# Side-chain requirements for a minibinder against an Acidobacteriota PH domain-containing protein

Target sequence: MIQNDLELKCTQERIAWLESLVAQFRVSVPPENFPAMAEGYLAEIEKMHDEVMEYLKNPANQPLPAEAA

Starting minibinder: MSEEERERREERRRRRLELLRLLARIAKRGLEFWEEYEREMLRRARAAAPEGGPPPPPDIREFLREWREFLEAKVAALEQLIEEEEEEAEEEEQ

A model of the two together, with the target as the first chain:
Amino acid sequence: MIQNDLELKCTQERIAWLESLVAQFRVSVPPENFPAMAEGYLAEIEKMHDEVMEYLKNPANQPLPAEAA
Amino acid sequence: MSEEERERREERRRRRLELLRLLARIAKRGLEFWEEYEREMLRRARAAAPEGGPPPPPDIREFLREWREFLEAKVAALEQLIEEEEEEAEEEEQ
Repeated sequence: MIQNDLELKCTQERIAWLESLVAQFRVSVPPENFPAMAEGYLAEIEKMHDEVMEYLKNPANQPLPAEAA
Repeated sequence: MSEEERERREERRRRRLELLRLLARIAKRGLEFWEEYEREMLRRARAAAPEGGPPPPPDIREFLREWREFLEAKVAALEQLIEEEEEEAEEEEQ
């Protein structure tokens, strides 16, 4: 669960790494093996994408505007 | 079982072992990389805090632990599959 901007950044980088890994599997793994190999990684990517979207959509996560003070 | 069928079965097993070993190596390299990378990000966040009473950096130890456990589980699962495949290959040779 993402609770701050540091975790947001880390989560986005985790997603990028898993996507790069799956993309490499897609071109190097035999087609009969790819769906089973990729399923767990794709599920984790989707989970983390949902967490990022929830964090970004929630206005409570916006930093306080220093200029408004 | 014909010699051709035996040879194709042995080739599939060899390819599967090579694939499993590659996946395990990738997961182990990922575990090492991510532990260092995320600790470094936390260290940089602490060092960037100005003196004079900034808020403490966020505590992300649980967040780091969850990712480490995910990667460790992947390594352990792959190592178990490798061991099972190697045991089956040895049994067939005997």

The target was a PH domain-containing protein from unclassified Acidobacteriota, possibly represented by a single domain. Its mostly helical site combined nonpolar and aromatic residues, including C10, W17, L18, L21, F25 and Y41, with the charged E7, E13, R14 and E44. The 94-residue binder initially met it through L19, L23, I26, W34, Y37, E38 and M41 on helix 1, and I60, F63, W67, F70, L71 and K74 on helix 2.

All structures and binding effects described here were computed, not measured. Each design was made by mutating the incumbent, the best binder up to that point.

## 1. G30R and K74Q

With G30R and K74Q, predicted binding was much weaker than for the starting design, which remained the incumbent. Binder G30 had grazed target W17, and K74 had rested against target Y41. No reliable complex emerged for the variant. Arginine may have been too large for the space glycine left, although neither mutation was tested alone.

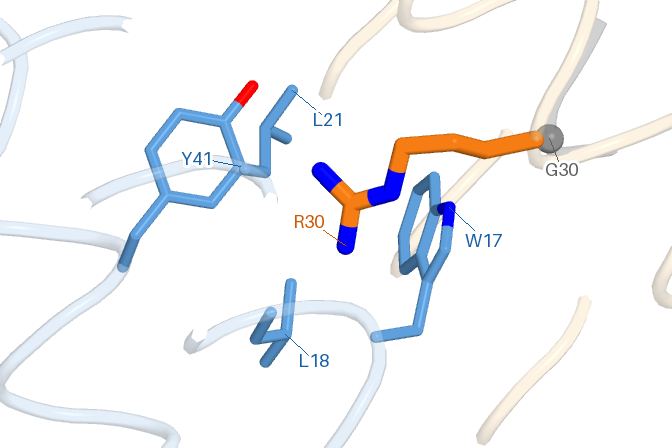
G30R is overlaid on the earlier pose beside target W17, L18, L21 and Y41, with the old side chain gray, the new one orange and target residues blue. These views use one predicted model apiece and draw its polar contacts as dashes; the text goes by what most predictions agree on, which may be fewer bonds.

## 2. A27L and W67F

A27L and W67F were predicted to boost binding greatly, and this design became the incumbent. Binder A27 had lacked a steady partner, whereas leucine reached target Y41. The smaller F67 kept target R14 and W17 but gave up L18, which binder F70 now met. Binder L23 exchanged target M37 for L21. Added nonpolar burial against Y41 plausibly helped, but the credit belonged to the pair.

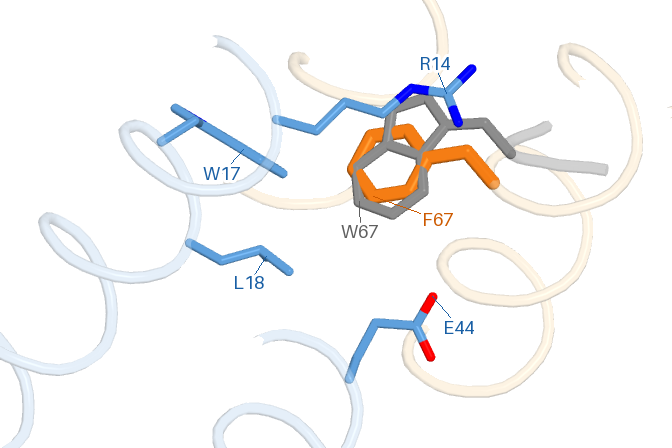
W67F is shown with target R14, W17, L18 and E44.

## 3. L23Y, L27A and L71V

L23Y, L27A and L71V were predicted to diminish binding sharply and were discarded. Binder Y23 lost target L21, kept F25, reached V29 and M37, and hydrogen-bonded to S28. The shortened A27 and V71 only brushed target Y41 and W17, respectively, while binder L19 lost target V29. The tyrosine's new contacts apparently could not make up for poorer coverage of those aromatic rings.

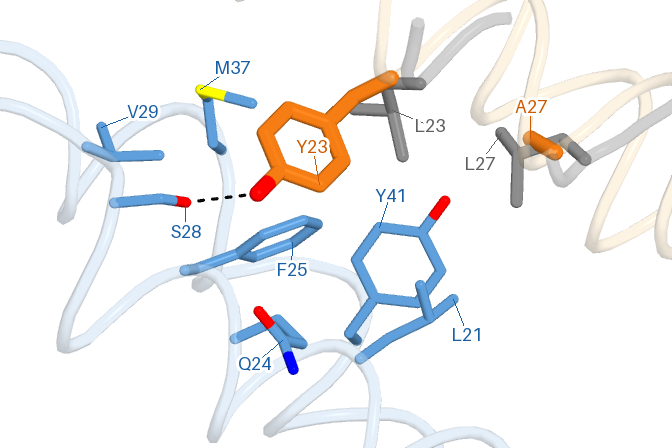
L23Y and L27A are shown with target L21, F25, S28, V29, M37 and Y41.

## 4. L19F, F63Q and K74Q

Predicted binding was far weaker with L19F, F63Q and K74Q, so the incumbent stood. Binder L19 had contacted target V29 and M37, F63 had lain across target E7, C10 and R14, and K74 had met target G40 and Y41. The variant could not be placed reliably. Trading the F63 ring for a polar amide was one possible cause.

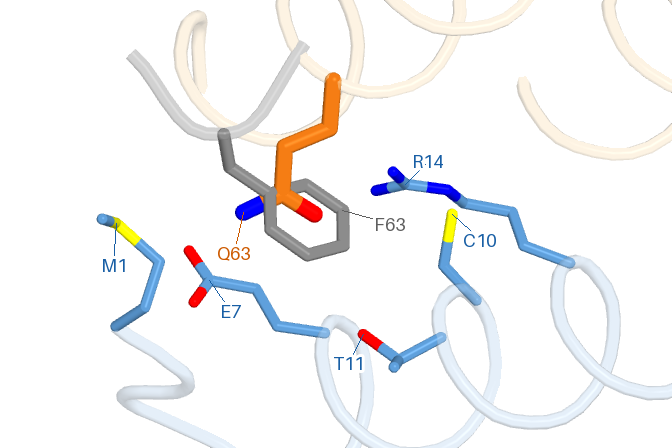
F63Q is drawn beside target E7, C10, T11 and R14.

## 5. L23I and F63E

L23I and F63E made predicted binding much weaker and were not kept. Binder L23 had touched target L21 and F25, but the new binding geometry was uncertain. Glutamate at position 63 removed an aromatic surface and may have repelled target E7. As with glutamine, the result was consistent with a preference for a nonpolar ring there, though L23I could also have contributed.

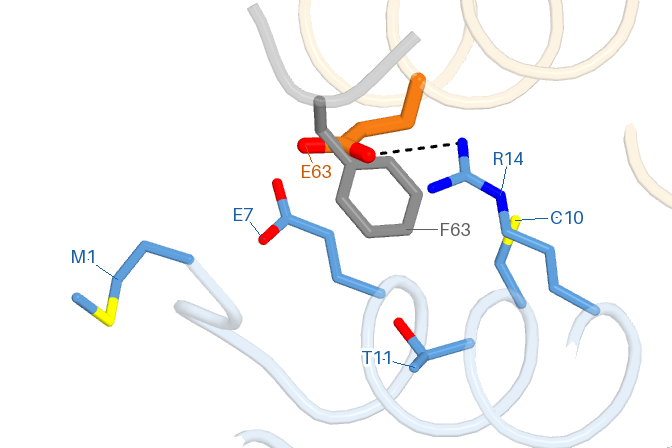
F63E appears with target E7, C10, T11 and R14.

## 6. E38A, E66S and K74F

The combination of E38A, E66S and K74F was predicted to diminish binding severely, leaving the incumbent in place. Binder E38 had contacted target C10 and formed a salt bridge with R14, while E66 had scarcely reached target M1. Alanine could not form that bridge, and a rigid ring at position 74 may have fitted poorly against target G40 and Y41. Without a dependable complex, both explanations remained tentative.

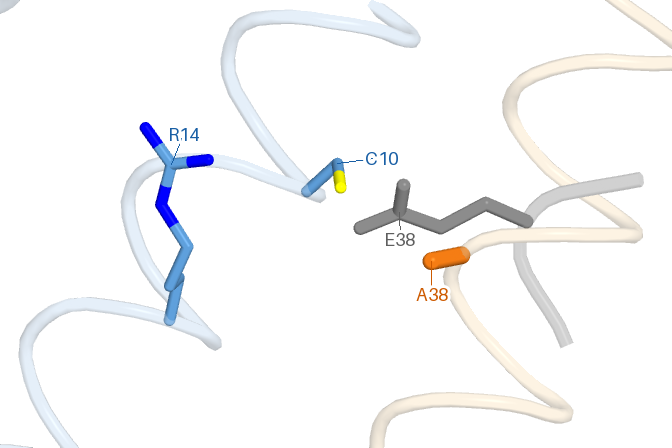
E38A is shown next to target C10 and R14.

## 7. E38D, D59E and L64R

The design carrying E38D, D59E and L64R had weaker predicted binding and was set aside. The shorter D38 preserved the salt bridge with target R14 but lost C10, which binder Y37 picked up. Binder F63 lost its backbone hydrogen bond with target R14. Positions 59 and 64 stayed peripheral, although the new R64 may have been unfavorable near the like-charged target R14.

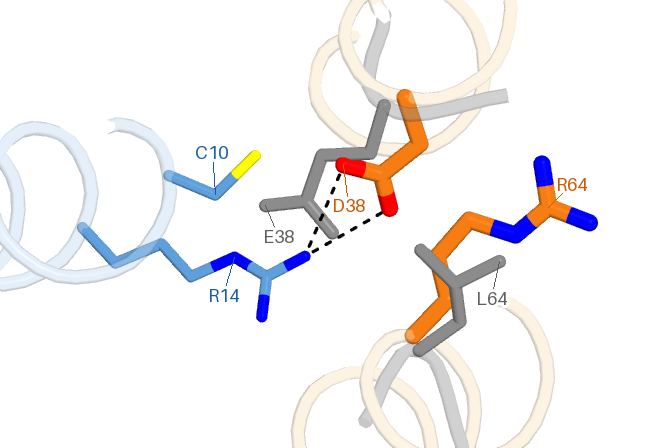
E38D and L64R are drawn with target C10 and R14.

## 8. E38V and F70L

E38V and F70L were predicted to diminish binding greatly, and the incumbent was retained. Binder F70 had spanned target L18, Y41 and E44, a reach that leucine might not match. Valine at position 38 removed a charge and is also less suited to helices. The variant had no trustworthy bound arrangement with which to weigh these possibilities.

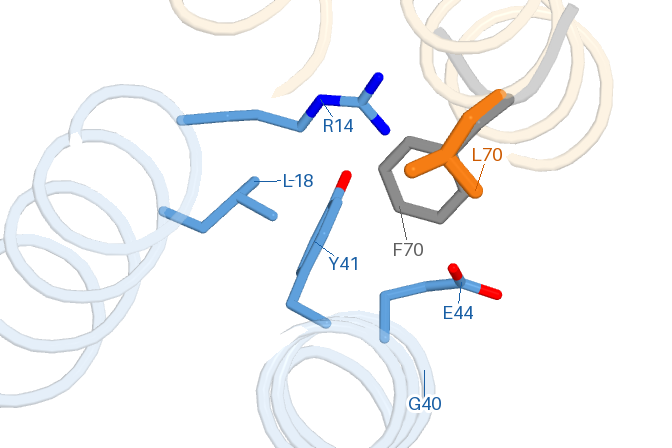
F70L is shown among target R14, L18, G40, Y41 and E44.

## 9. W34D and E38V

Predicted binding became far weaker with W34D and E38V, and neither was carried forward. Binder W34 had covered target E13, R14 and W17. No convincing complex was obtained, but a small carboxylate would be unlikely to replace that broad indole surface, even with the positive target R14 nearby. The share due to E38V was unknown.

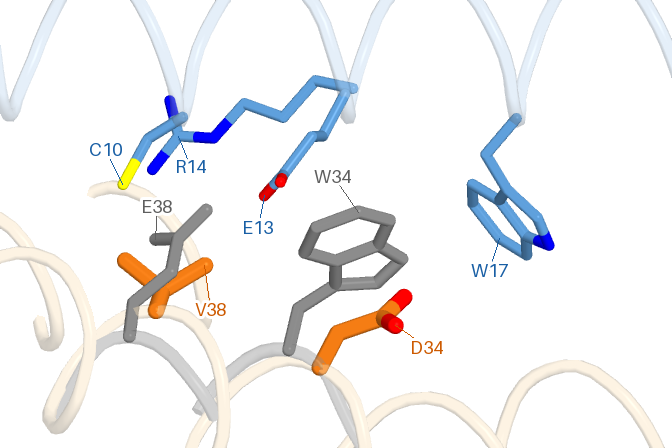
W34D and E38V are overlaid on the earlier pose beside target C10, E13, R14 and W17.

## 10. K74E and L78M

K74E and L78M gave weaker predicted binding and were dropped. Binder E74 still leaned on target Y41 but no longer met G40, while position 78 skimmed Y41 both before and after. Lysine's longer hydrocarbon stem, or its positive charge, may have suited this patch better.

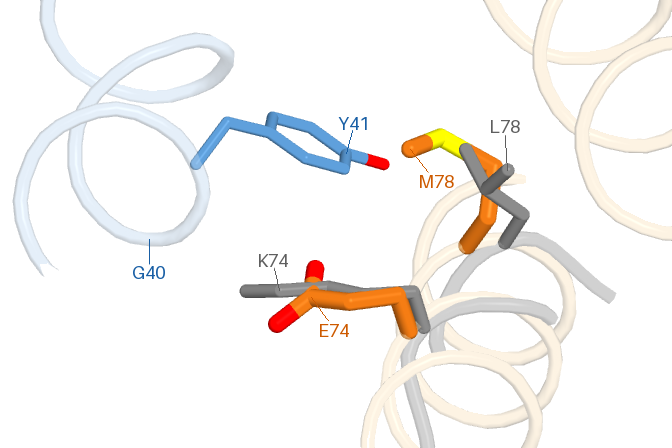
K74E and L78M appear beside target G40 and Y41.

## 11. W34L and K74N

W34L and K74N were predicted to diminish binding substantially, so the incumbent was unchanged. The variant's placement was unresolved. Leucine kept position 34 nonpolar but offered less surface to target E13, R14 and W17, and asparagine lacked lysine's reach toward target G40 and Y41. Side-chain size may therefore have mattered at either position.

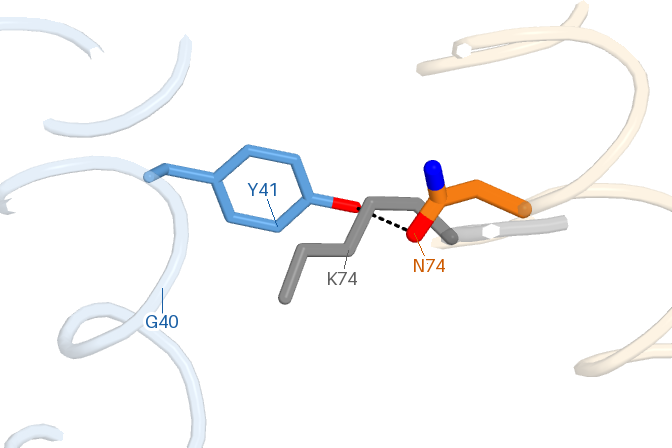
K74N is drawn with target G40 and Y41.

## 12. L23Y, F67W and L71I

With L23Y, F67W and L71I, predicted binding was weaker, and the design was not adopted. Binder Y23 again hydrogen-bonded to target S28, W67 regained target L18, and I71 maintained contact with target W17. However, the unmutated binder L27 lost target Y41. This suggested that bulkier neighbors could displace a useful contact while adding their own.

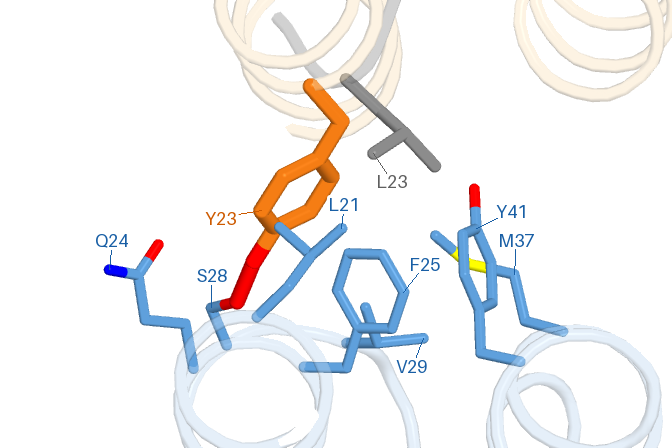
L23Y is shown with target L21, F25, S28, M37 and Y41.

## 13. P58L, D59R and I60L

P58L, D59R and I60L were predicted to boost binding, and all three entered the new incumbent. Binder D59 had only grazed target Q3 and E7. Arginine formed a salt bridge with E7, lay against Q3, and hydrogen-bonded to Q3 and the backbone of target M1. Position 58 still had no steady partner, and L60 gave up target E7 for a faint contact with L6.

Elsewhere, binder Y37 gained target C10, L23 lost target L21, and E38 lost both C10 and its salt bridge with target R14. The charge reversal at position 59 seemed the likeliest source of the gain, though it was not isolated.

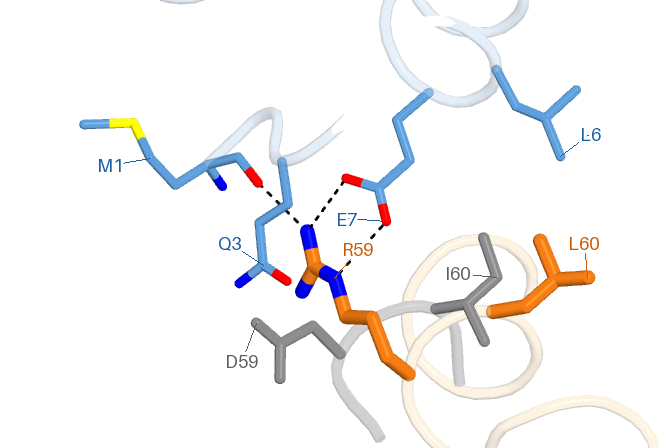
D59R and I60L are shown with target M1, Q3, L6 and E7.

## 14. R16K and L27E

R16K and L27E left predicted binding far weaker than the new incumbent's and were rejected. R16K was a conservative change at a position that hardly reached target N33, whereas L27E put a charge where leucine had met target Y41. The cost of burying a carboxylate was a reasonable explanation, but no reliable complex was available to support it.

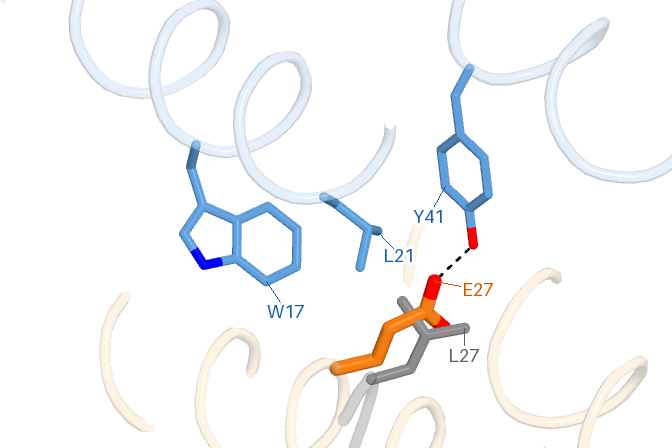
L27E is drawn beside target W17, L21 and Y41.

## 15. G30T and F70K

G30T and F70K were predicted to diminish binding sharply, and the incumbent held. The variant had no well-defined binding mode. Threonine may have crowded target W17, as proposed for arginine at position 30. Lysine at position 70 could in principle pair with target E44, but it sacrificed the ring that had also covered target L18 and Y41.

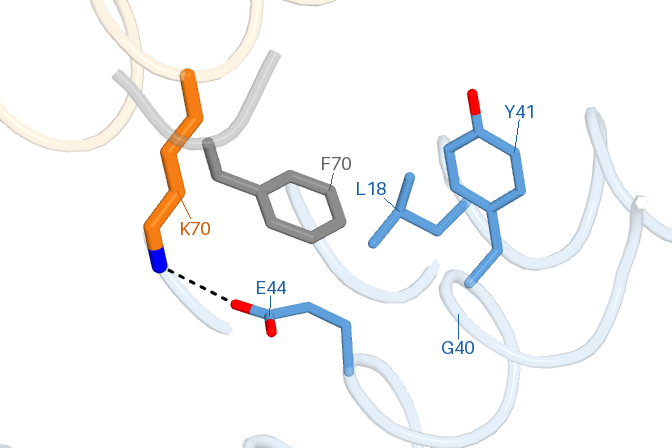
F70K appears with target L18, G40, Y41 and E44.

## 16. L23M, I26V and R59I

Predicted binding was weaker with L23M, I26V and R59I, which were not retained. Binder I59 still touched target Q3 but lost arginine's hydrogen bonds and salt bridge, while position 26 remained marginal. Binder M23 added target M37, L19 gained target S28, and E38 recovered its bridge with target R14, although Y37 lost target C10. A decline despite those additions supported a role for the polar contacts of R59.

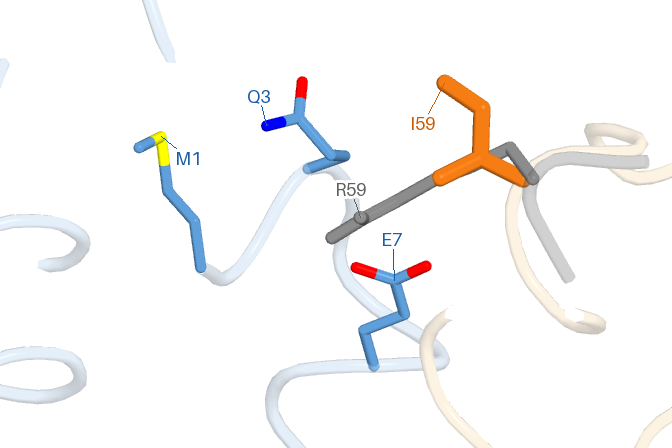
R59I is shown beside target M1, Q3 and E7.

## The resulting binder and the target's preferences

Design 13 was the best overall. It carried A27L, P58L, D59R, I60L and W67F, had a confidently modelled interface, and showed much stronger predicted binding than the start.

Final sequence: MSEEERERREERRRRRLELLRLLARILKRGLEFWEEYEREMLRRARAAAPEGGPPPPLRLREFLREFREFLEAKVAALEQLIEEEEEEAEEEEQ

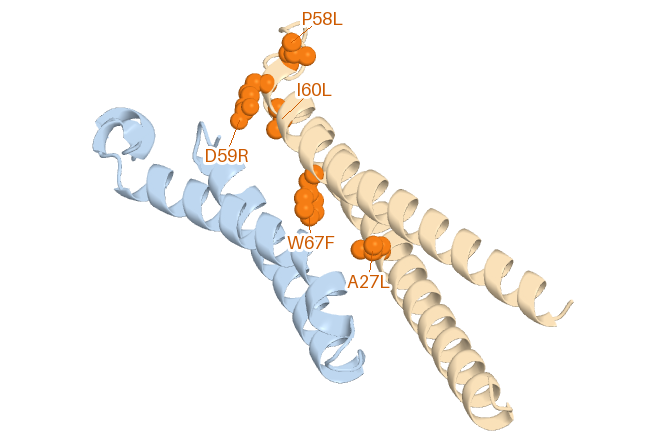
The final complex is shown with the target pale blue, the binder pale orange and side chains that differ from the start as orange spheres.

The predictions favored an aromatic core on the binder: W34 against target E13, R14 and W17; F63 against target E7, C10 and R14; F67 against target R14, W17 and L18; and F70 against target L18, Y41 and E44. Around it, they favored leucine at binder position 27 and lysine at 74, both meeting target Y41. Binder leucines 19, 23 and 71 covered target V29 and P30, F25, and W17, respectively. The favored polar contacts joined binder R59 to target M1, Q3 and E7, and binder Y37 to target E13. The salt bridge from binder E38 was dispensable, although every design that mutated this residue fared worse.

The predictions disfavored designs with smaller or polar residues at binder positions 34, 63 and 70, alanine or glutamate at 27, tyrosine at 23, or replacements for G30 and K74. Because mutations always came in groups, these individual preferences remained inferences. Together they pointed to broad nonpolar coverage around target W17 and Y41, supported by a long, positive hydrogen-bond donor near target E7.